# Fitting a helical minibinder to a Thermoprotei thioesterase

The site on this thioesterase from Thermoprotei posed a mixed chemical problem. Hydrophobic side chains from helices and a strand lay among acidic residues and exposed backbone groups, so a binder had to cover greasy surface while compensating any polar atoms it took away from water.

Target sequence: MNNYLRTEPLFNFVGLEFLEISDGFVRARFPYKREILRRGGMVHGGVIMTVIDTVLGTAVMTINDGVDQYTAELKVHFLEPLINGPFTVDGKVIRAGRYLAVAEAQVYDANNRLCALGVGTWFMVKNRNKQVSGGNDHGSS

Starting minibinder, 81 residues: SLSAAEKLEAALAKIGEGESSDKILSALEKYIPGAKSLPEHMKMYRLARKKLRKNGASEEAIKKMFAIFQKGINESAKRNQ

The binder faced the site with its third and fourth helices. All structures and outcomes here were computed, with the effect of each substitution judged from a predicted complex and never measured.

## Step 1: Valine in place of Arg46

With valine in place of Arg46, the binder was predicted to associate far less readily than the starting design, which remained the running best. The helix 3 arginine had only grazed the target around Met61 and Gly66, yet the variant could not be placed with confidence. Such light contacts did not explain the loss, although a β-branched side chain may have suited the helix poorly.

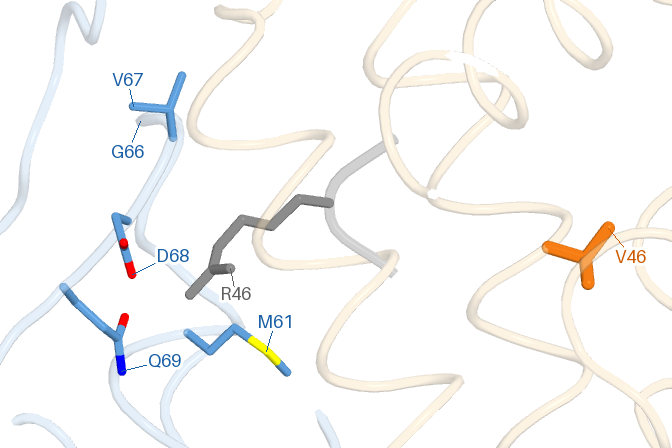
Valine in place of Arg46, laid onto the earlier pose near target Met61 and Gly66, with the old side chain gray, the new one orange and target residues blue. Only one of the repeated predictions is pictured each time, with dashes for its possible hydrogen bonds; the description keeps to bonds found in a majority of the models.

## Step 2: Serine in place of Lys43

When serine stood in place of Lys43, predicted binding stayed about level. Neither side chain made a lasting contact with the target, suggesting that this helix 3 position contributed little. The substitution was not kept.

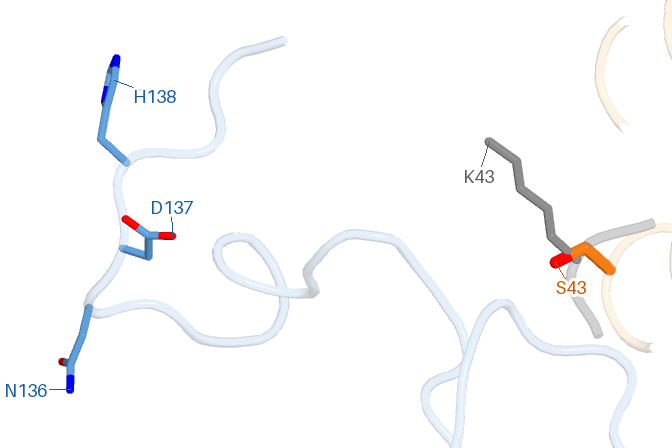
Serine in place of Lys43, with target Asn136, Asp137 and His138.

## Step 3: Asparagine in place of Arg49, serine in place of Ala77

The variant with asparagine in place of Arg49 and serine in place of Ala77 roughly matched the running best in computed affinity. On helix 3, Asn49 gave up the arginine's hydrogen bonds to the backbone of target Thr62 and Asn64. On helix 4, Ser77 still lay against target Phe11 and added a hydrogen bond to neighbouring Asn12. Loss and gain may have cancelled, or both may have been minor. Neither substitution was carried forward.

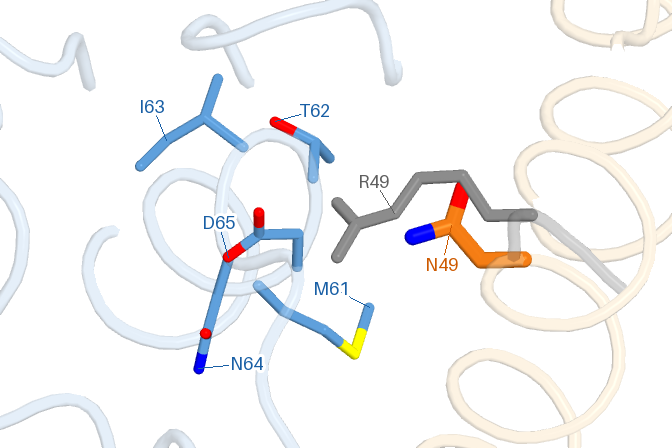
Asparagine in place of Arg49, near target Thr62 and Asn64.

## Step 4: Glutamine in place of Phe66, isoleucine in place of Phe69

Predicted affinity rose sharply with glutamine in place of Phe66 and isoleucine in place of Phe69. Both helix 4 rings had rested on target Ile21, with Phe66 also reaching target Ser22 and Asp23. Gln66 kept the Ile21 and Ser22 contacts, while Ile69 made no persistent contact.

The binder shifted, bringing its Leu38, Met42 and Tyr45 against target Met61, Thr62 and Ile21, respectively. Shedding aromatic bulk may have let helix 3 settle more closely, though neither substitution could be credited alone. This variant became the running best.

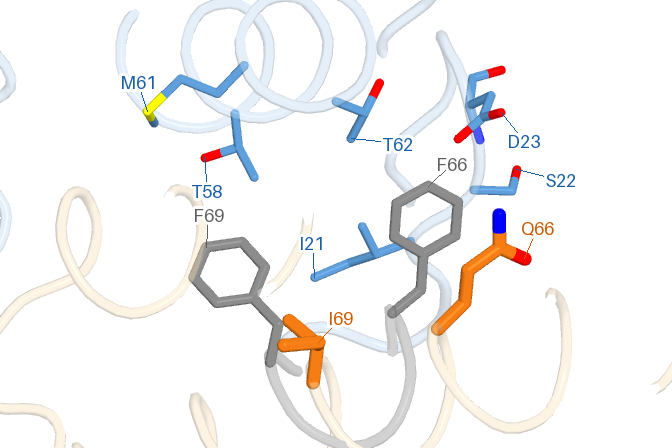
Glutamine in place of Phe66 and isoleucine in place of Phe69, near target Ile21, Ser22 and Asp23.

## Step 5: Glutamine in place of both Tyr45 and Arg49

With glutamine in place of both Tyr45 and Arg49, the binder was expected to associate far less readily than the running best. In the shifted pose, Tyr45 had lain against target Ile21 and Thr62 and hydrogen-bonded to the side chain and backbone of target Asp23, with which Arg49 formed a salt bridge. No reliable pose emerged for the variant, plausibly because glutamine offered neither a ring nor a charge. The pair was dropped.

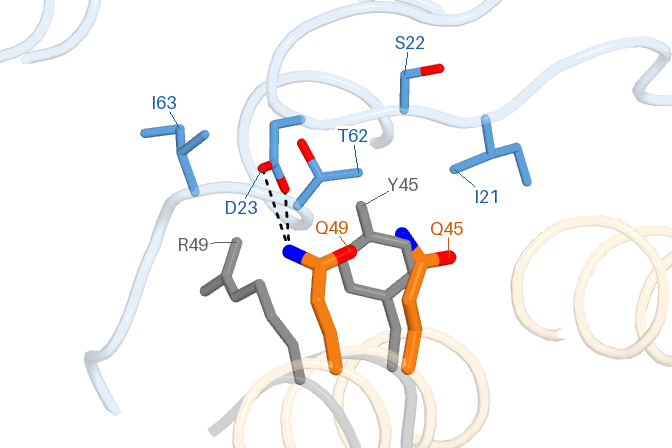
Glutamine in place of Tyr45 and of Arg49, with target Ile21, Asp23 and Thr62.

## Step 6: Proline in place of Leu38, methionine in place of Ala77

Putting proline in place of Leu38 and methionine in place of Ala77 sent predicted binding steeply down. Leu38, early in helix 3, had touched target Phe18 and Met61, whereas proline met target Phe11. Met77 spread beyond the alanine's Phe11 contact to target Leu16 and Phe18, while binder Ile73 lost Phe11. Proline may have disturbed its helix, or methionine may have crowded the aromatic patch. Neither was kept.

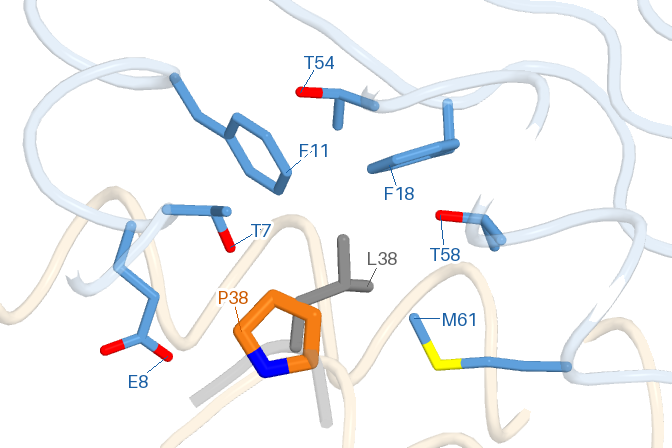
Proline in place of Leu38, near target Phe11, Phe18 and Met61.

## Step 7: Alanine in place of Asn74

The variant with alanine in place of Asn74 had lower computed affinity than the running best and was set aside. From helix 4, the asparagine had contacted target Glu17 and Phe18 and hydrogen-bonded to the Phe18 backbone. Alanine made no stable contact, and binder Gln70 also lost its hold on Phe18. The amide probably helped fasten this helix to the strand.

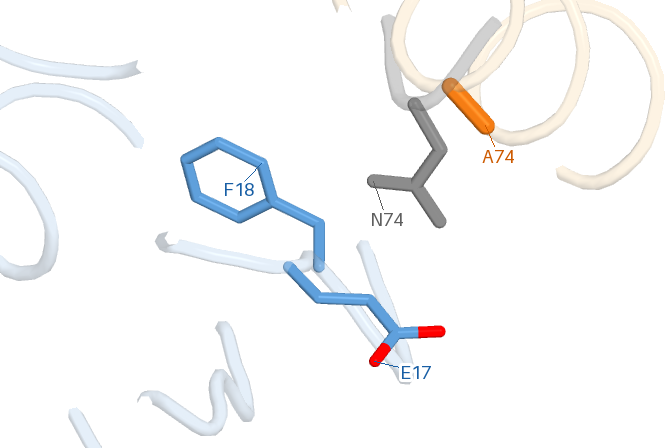
Alanine in place of Asn74, beside target Glu17 and Phe18.

## Step 8: Arginine in place of Tyr45, tyrosine in place of Asn80

Predicted affinity went down with arginine in place of Tyr45 and tyrosine in place of Asn80. Arg45 formed a salt bridge with target Asp23 and still met Thr62, but no longer covered Ile21. At the end of helix 4, where asparagine had only brushed target Asn12, Tyr80 made a backbone hydrogen bond to it and leaned on target Glu8. These gains perhaps could not replace the ring at position 45, and the running best stood.

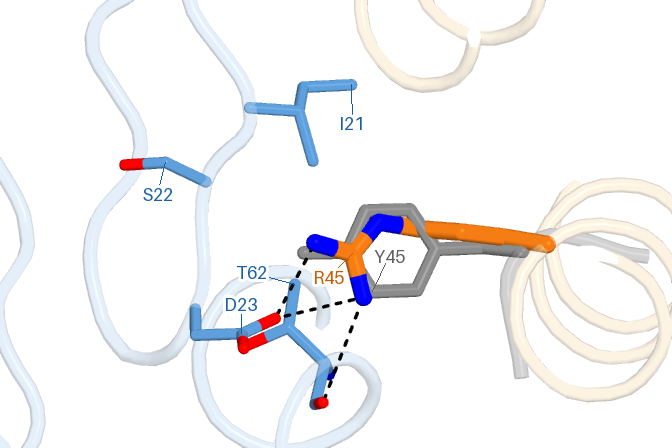
Arginine in place of Tyr45, with target Ile21, Asp23 and Thr62.

## Step 9: Histidine in place of Tyr45

With histidine in place of Tyr45, the binder was predicted to associate far less readily. Histidine kept the contact with target Thr62 but lost Ile21 and the hydrogen bonds to Asp23. Binder Arg46 also let go of the target backbone, and new polar contacts elsewhere did not compensate. This single substitution, which was not kept, suggested that tyrosine's length and hydroxyl mattered beyond simply providing a ring.

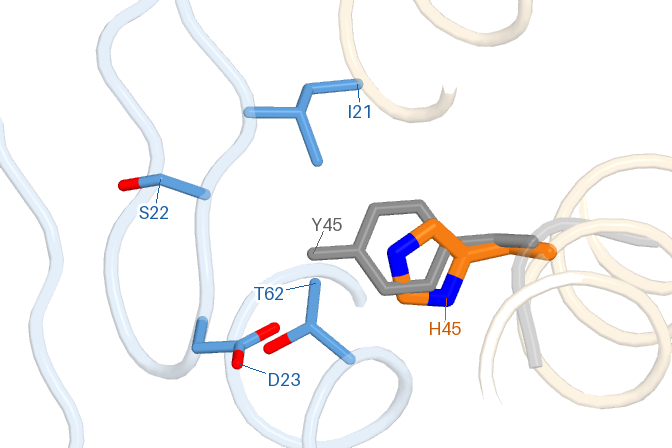
Histidine in place of Tyr45, with target Ile21, Asp23 and Thr62.

## Step 10: Phenylalanine in place of Leu38, glutamate in place of Gln70

When phenylalanine stood in place of Leu38 and glutamate in place of Gln70, modelled binding fell a long way. Phe38 reached target Phe11 and Thr58 as well as Phe18 and Met61, but binder Met42 lost target Thr62. Gln70 had lain along target Phe18, Leu19 and Ile21, bonding to the Phe18 backbone, whereas glutamate engaged only Ile21. Either the added bulk or a negative charge beside an acidic strand could have been responsible. Both were discarded.

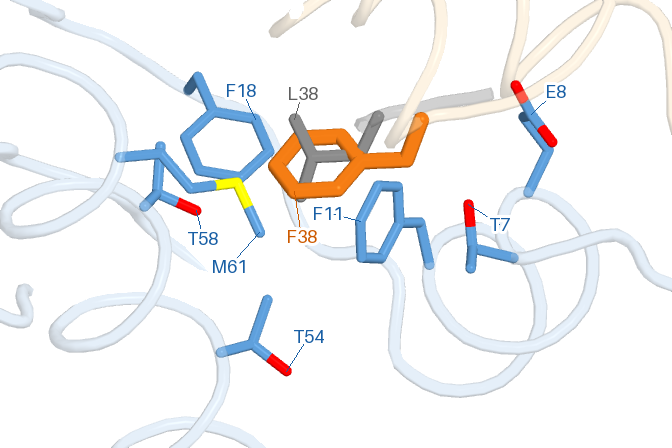
Phenylalanine in place of Leu38, among target Phe11, Phe18, Thr58 and Met61.

## Step 11: Glutamine in place of Arg46, methionine in place of Arg49

The variant with glutamine in place of Arg46 and methionine in place of Arg49 about equalled the running best in predicted affinity and was not adopted. Arg46 had hydrogen-bonded to the backbone of target Met61 and Asn64, and glutamine did similar work at Met61 and Thr62. Met49 scarcely reached target Asp23, so the former salt bridge appeared dispensable.

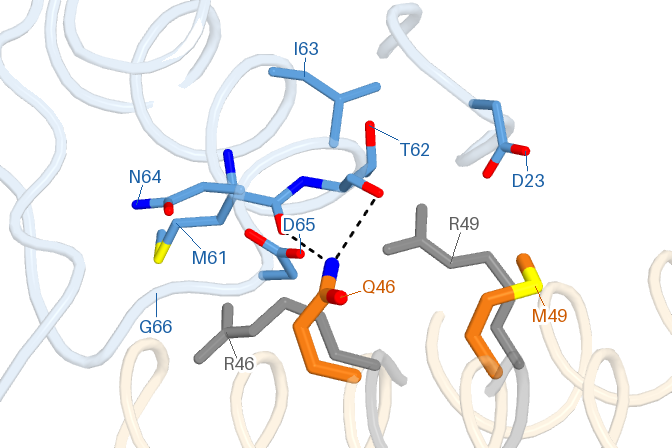
Glutamine in place of Arg46 and methionine in place of Arg49, with target Asp23, Met61, Thr62 and Asn64.

## Step 12: Asparagine in place of Leu38, methionine in place of Pro39

Predicted affinity stayed about the same with asparagine in place of Leu38 and methionine in place of Pro39. Asn38 exchanged the leucine's contacts for one with target Phe11 and a hydrogen bond to target Thr58. Met39 reached target Asp68, where proline had only skimmed Met61. A polar residue of about leucine's size thus seemed acceptable, at least in this pairing, but the running best was unchanged.

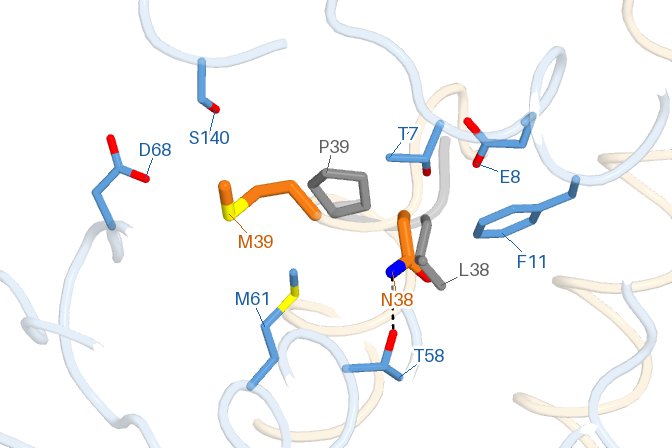
Asparagine in place of Leu38 and methionine in place of Pro39, with target Phe11, Thr58, Met61 and Asp68.

## Step 13: Glutamate in place of Leu38, glycine in place of Arg46

With glutamate in place of Leu38 and glycine in place of Arg46, the binder was expected to associate much less readily, and its position on the target was left uncertain. Glutamate put a charge where leucine had met target Phe18 and Met61. Glycine removed a side chain that had bonded to the target backbone, and may have loosened helix 3. Either could have done the damage, and neither was retained.

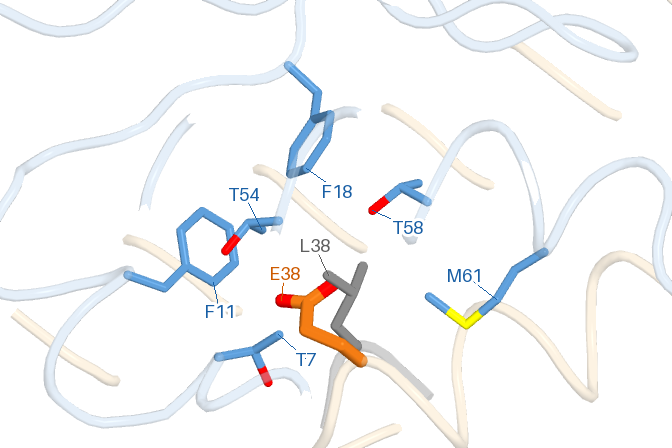
Glutamate in place of Leu38, laid onto the earlier pose near target Phe11, Phe18 and Met61.

## Step 14: Arginine in place of Leu38, isoleucine in place of Asn74

Putting arginine in place of Leu38 and isoleucine in place of Asn74 greatly reduced predicted binding. Arg38 kept target Phe18 but traded Met61 for Thr54 and Thr58, hydrogen-bonding to the latter. Ile74 could not replace the asparagine's bond to the Phe18 backbone, and binder Gln70 again came away from Phe18. The echo of step 7 pointed to the missing amide, though burying arginine may have added to the cost. The pair was rejected.

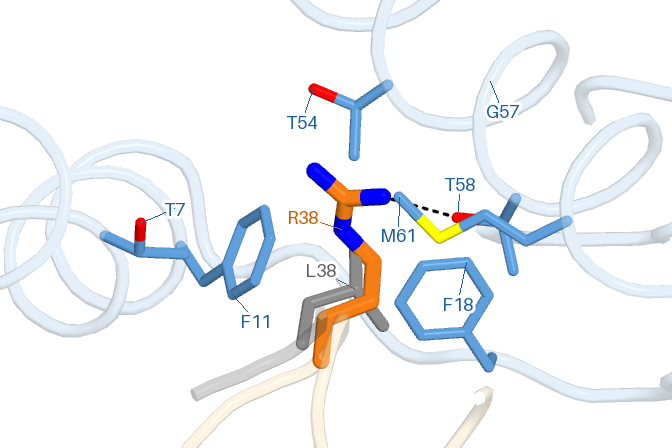
Arginine in place of Leu38, with target Phe18, Thr54, Thr58 and Met61.

## Step 15: Phenylalanine in place of Pro39, tryptophan in place of Met42

The variant with phenylalanine in place of Pro39 and tryptophan in place of Met42 fell far below the running best in computed affinity and was dropped. Phe39 found target Tyr4, while Trp42 kept the methionine's contacts with target Thr58 and Met61 but exchanged Thr62 for Ile21. Binder Tyr45 lost Ile21 and its bond to the Asp23 backbone, and binder Leu38 lost Met61. The larger rings seemed to displace useful neighbours.

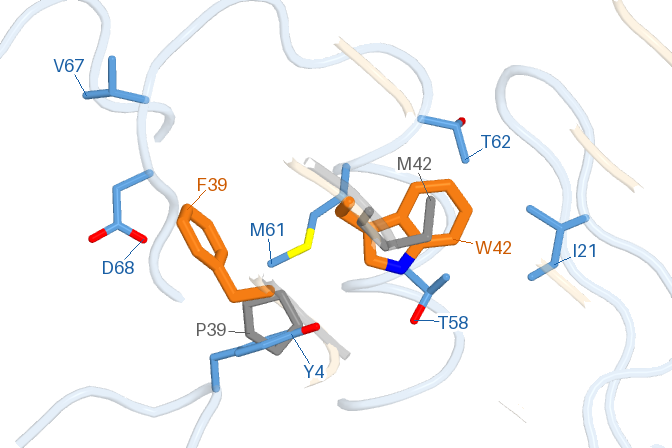
Tryptophan in place of Met42 and phenylalanine in place of Pro39, with target Tyr4, Ile21, Thr58 and Met61.

## Step 16: Leucine in place of Met42, asparagine in place of Arg49

Predicted affinity went up with leucine in place of Met42 and asparagine in place of Arg49. Leucine covered the same target residues, Thr58, Met61 and Thr62. Asn49 replaced the salt bridge to target Asp23 with a hydrogen bond, and binder Tyr45 gained contact with target Ser22. Less flexible side chains may have done similar work at a lower entropic cost, but their shares could not be separated. Both entered the running best.

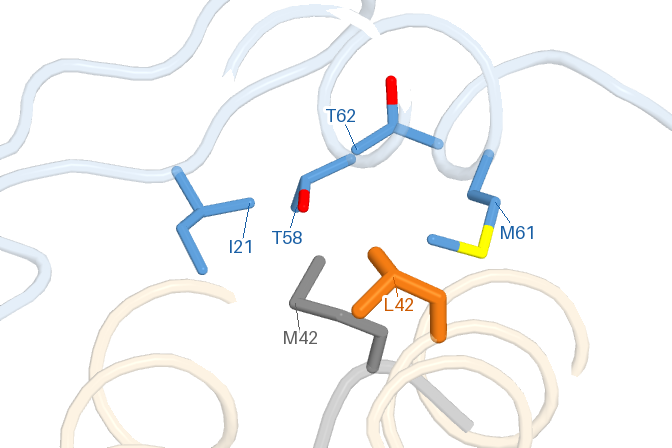
Leucine in place of Met42, with target Ile21, Thr58, Met61 and Thr62.

## Step 17: Valine in place of Gln70

With valine in place of Gln70, the binder was predicted to associate more readily than the running best, and the substitution was kept. Valine gave up the hydrogen bond to the backbone of target Phe18 but lay along the strand from Phe18 to Ile21, now including Glu20. A compact nonpolar side chain apparently fitted here better than a long amide.

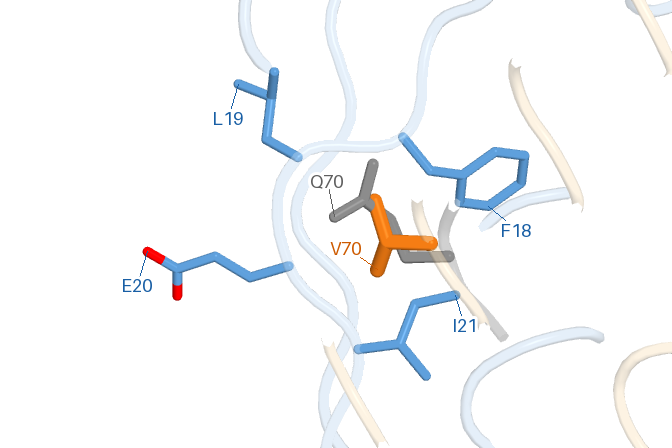
Valine in place of Gln70, beside target Phe18, Leu19, Glu20 and Ile21.

## The final design and what the target asked of it

The best design overall came from step 17 and combined Leu42, Asn49, Gln66, Ile69 and Val70. It ranked far above the start in predicted binding, with a confidently modelled interface.

Final sequence: SLSAAEKLEAALAKIGEGESSDKILSALEKYIPGAKSLPEHLKMYRLANKKLRKNGASEEAIKKMQAIIVKGINESAKRNQ

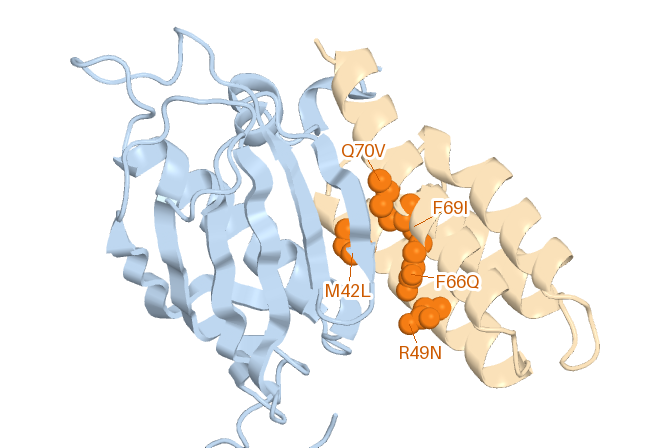
The whole final complex, with the target pale blue, the binder pale orange and side chains that differ from the start as orange spheres.

On helix 3, the predictions favored tyrosine at position 45, spanning target Ile21 and Thr62 while hydrogen-bonding to Asp23. They favored medium-sized side chains at 38 and 42, leucine in the best design, against the target surface formed by Phe11, Phe18, Thr58 and Met61. Position 46 appeared to need a long hydrogen-bond donor, arginine or glutamine, for the backbone around target Met61. Position 49 was more forgiving, and its asparagine finally shared target Asp23 with a salt bridge from binder Arg53.

On helix 4, the predictions favored asparagine at 74 for the backbone of target Phe18, valine at 70 along the strand, and glutamine and isoleucine over the paired phenylalanines at 66 and 69. They disfavored replacing Tyr45 or Asn74 and putting valine at 46. Variants with proline, phenylalanine or a charge at 38, large rings at 39 and 42, glycine at 46, glutamate at 70 or methionine at 77 also fared poorly, although those warnings rested on paired substitutions.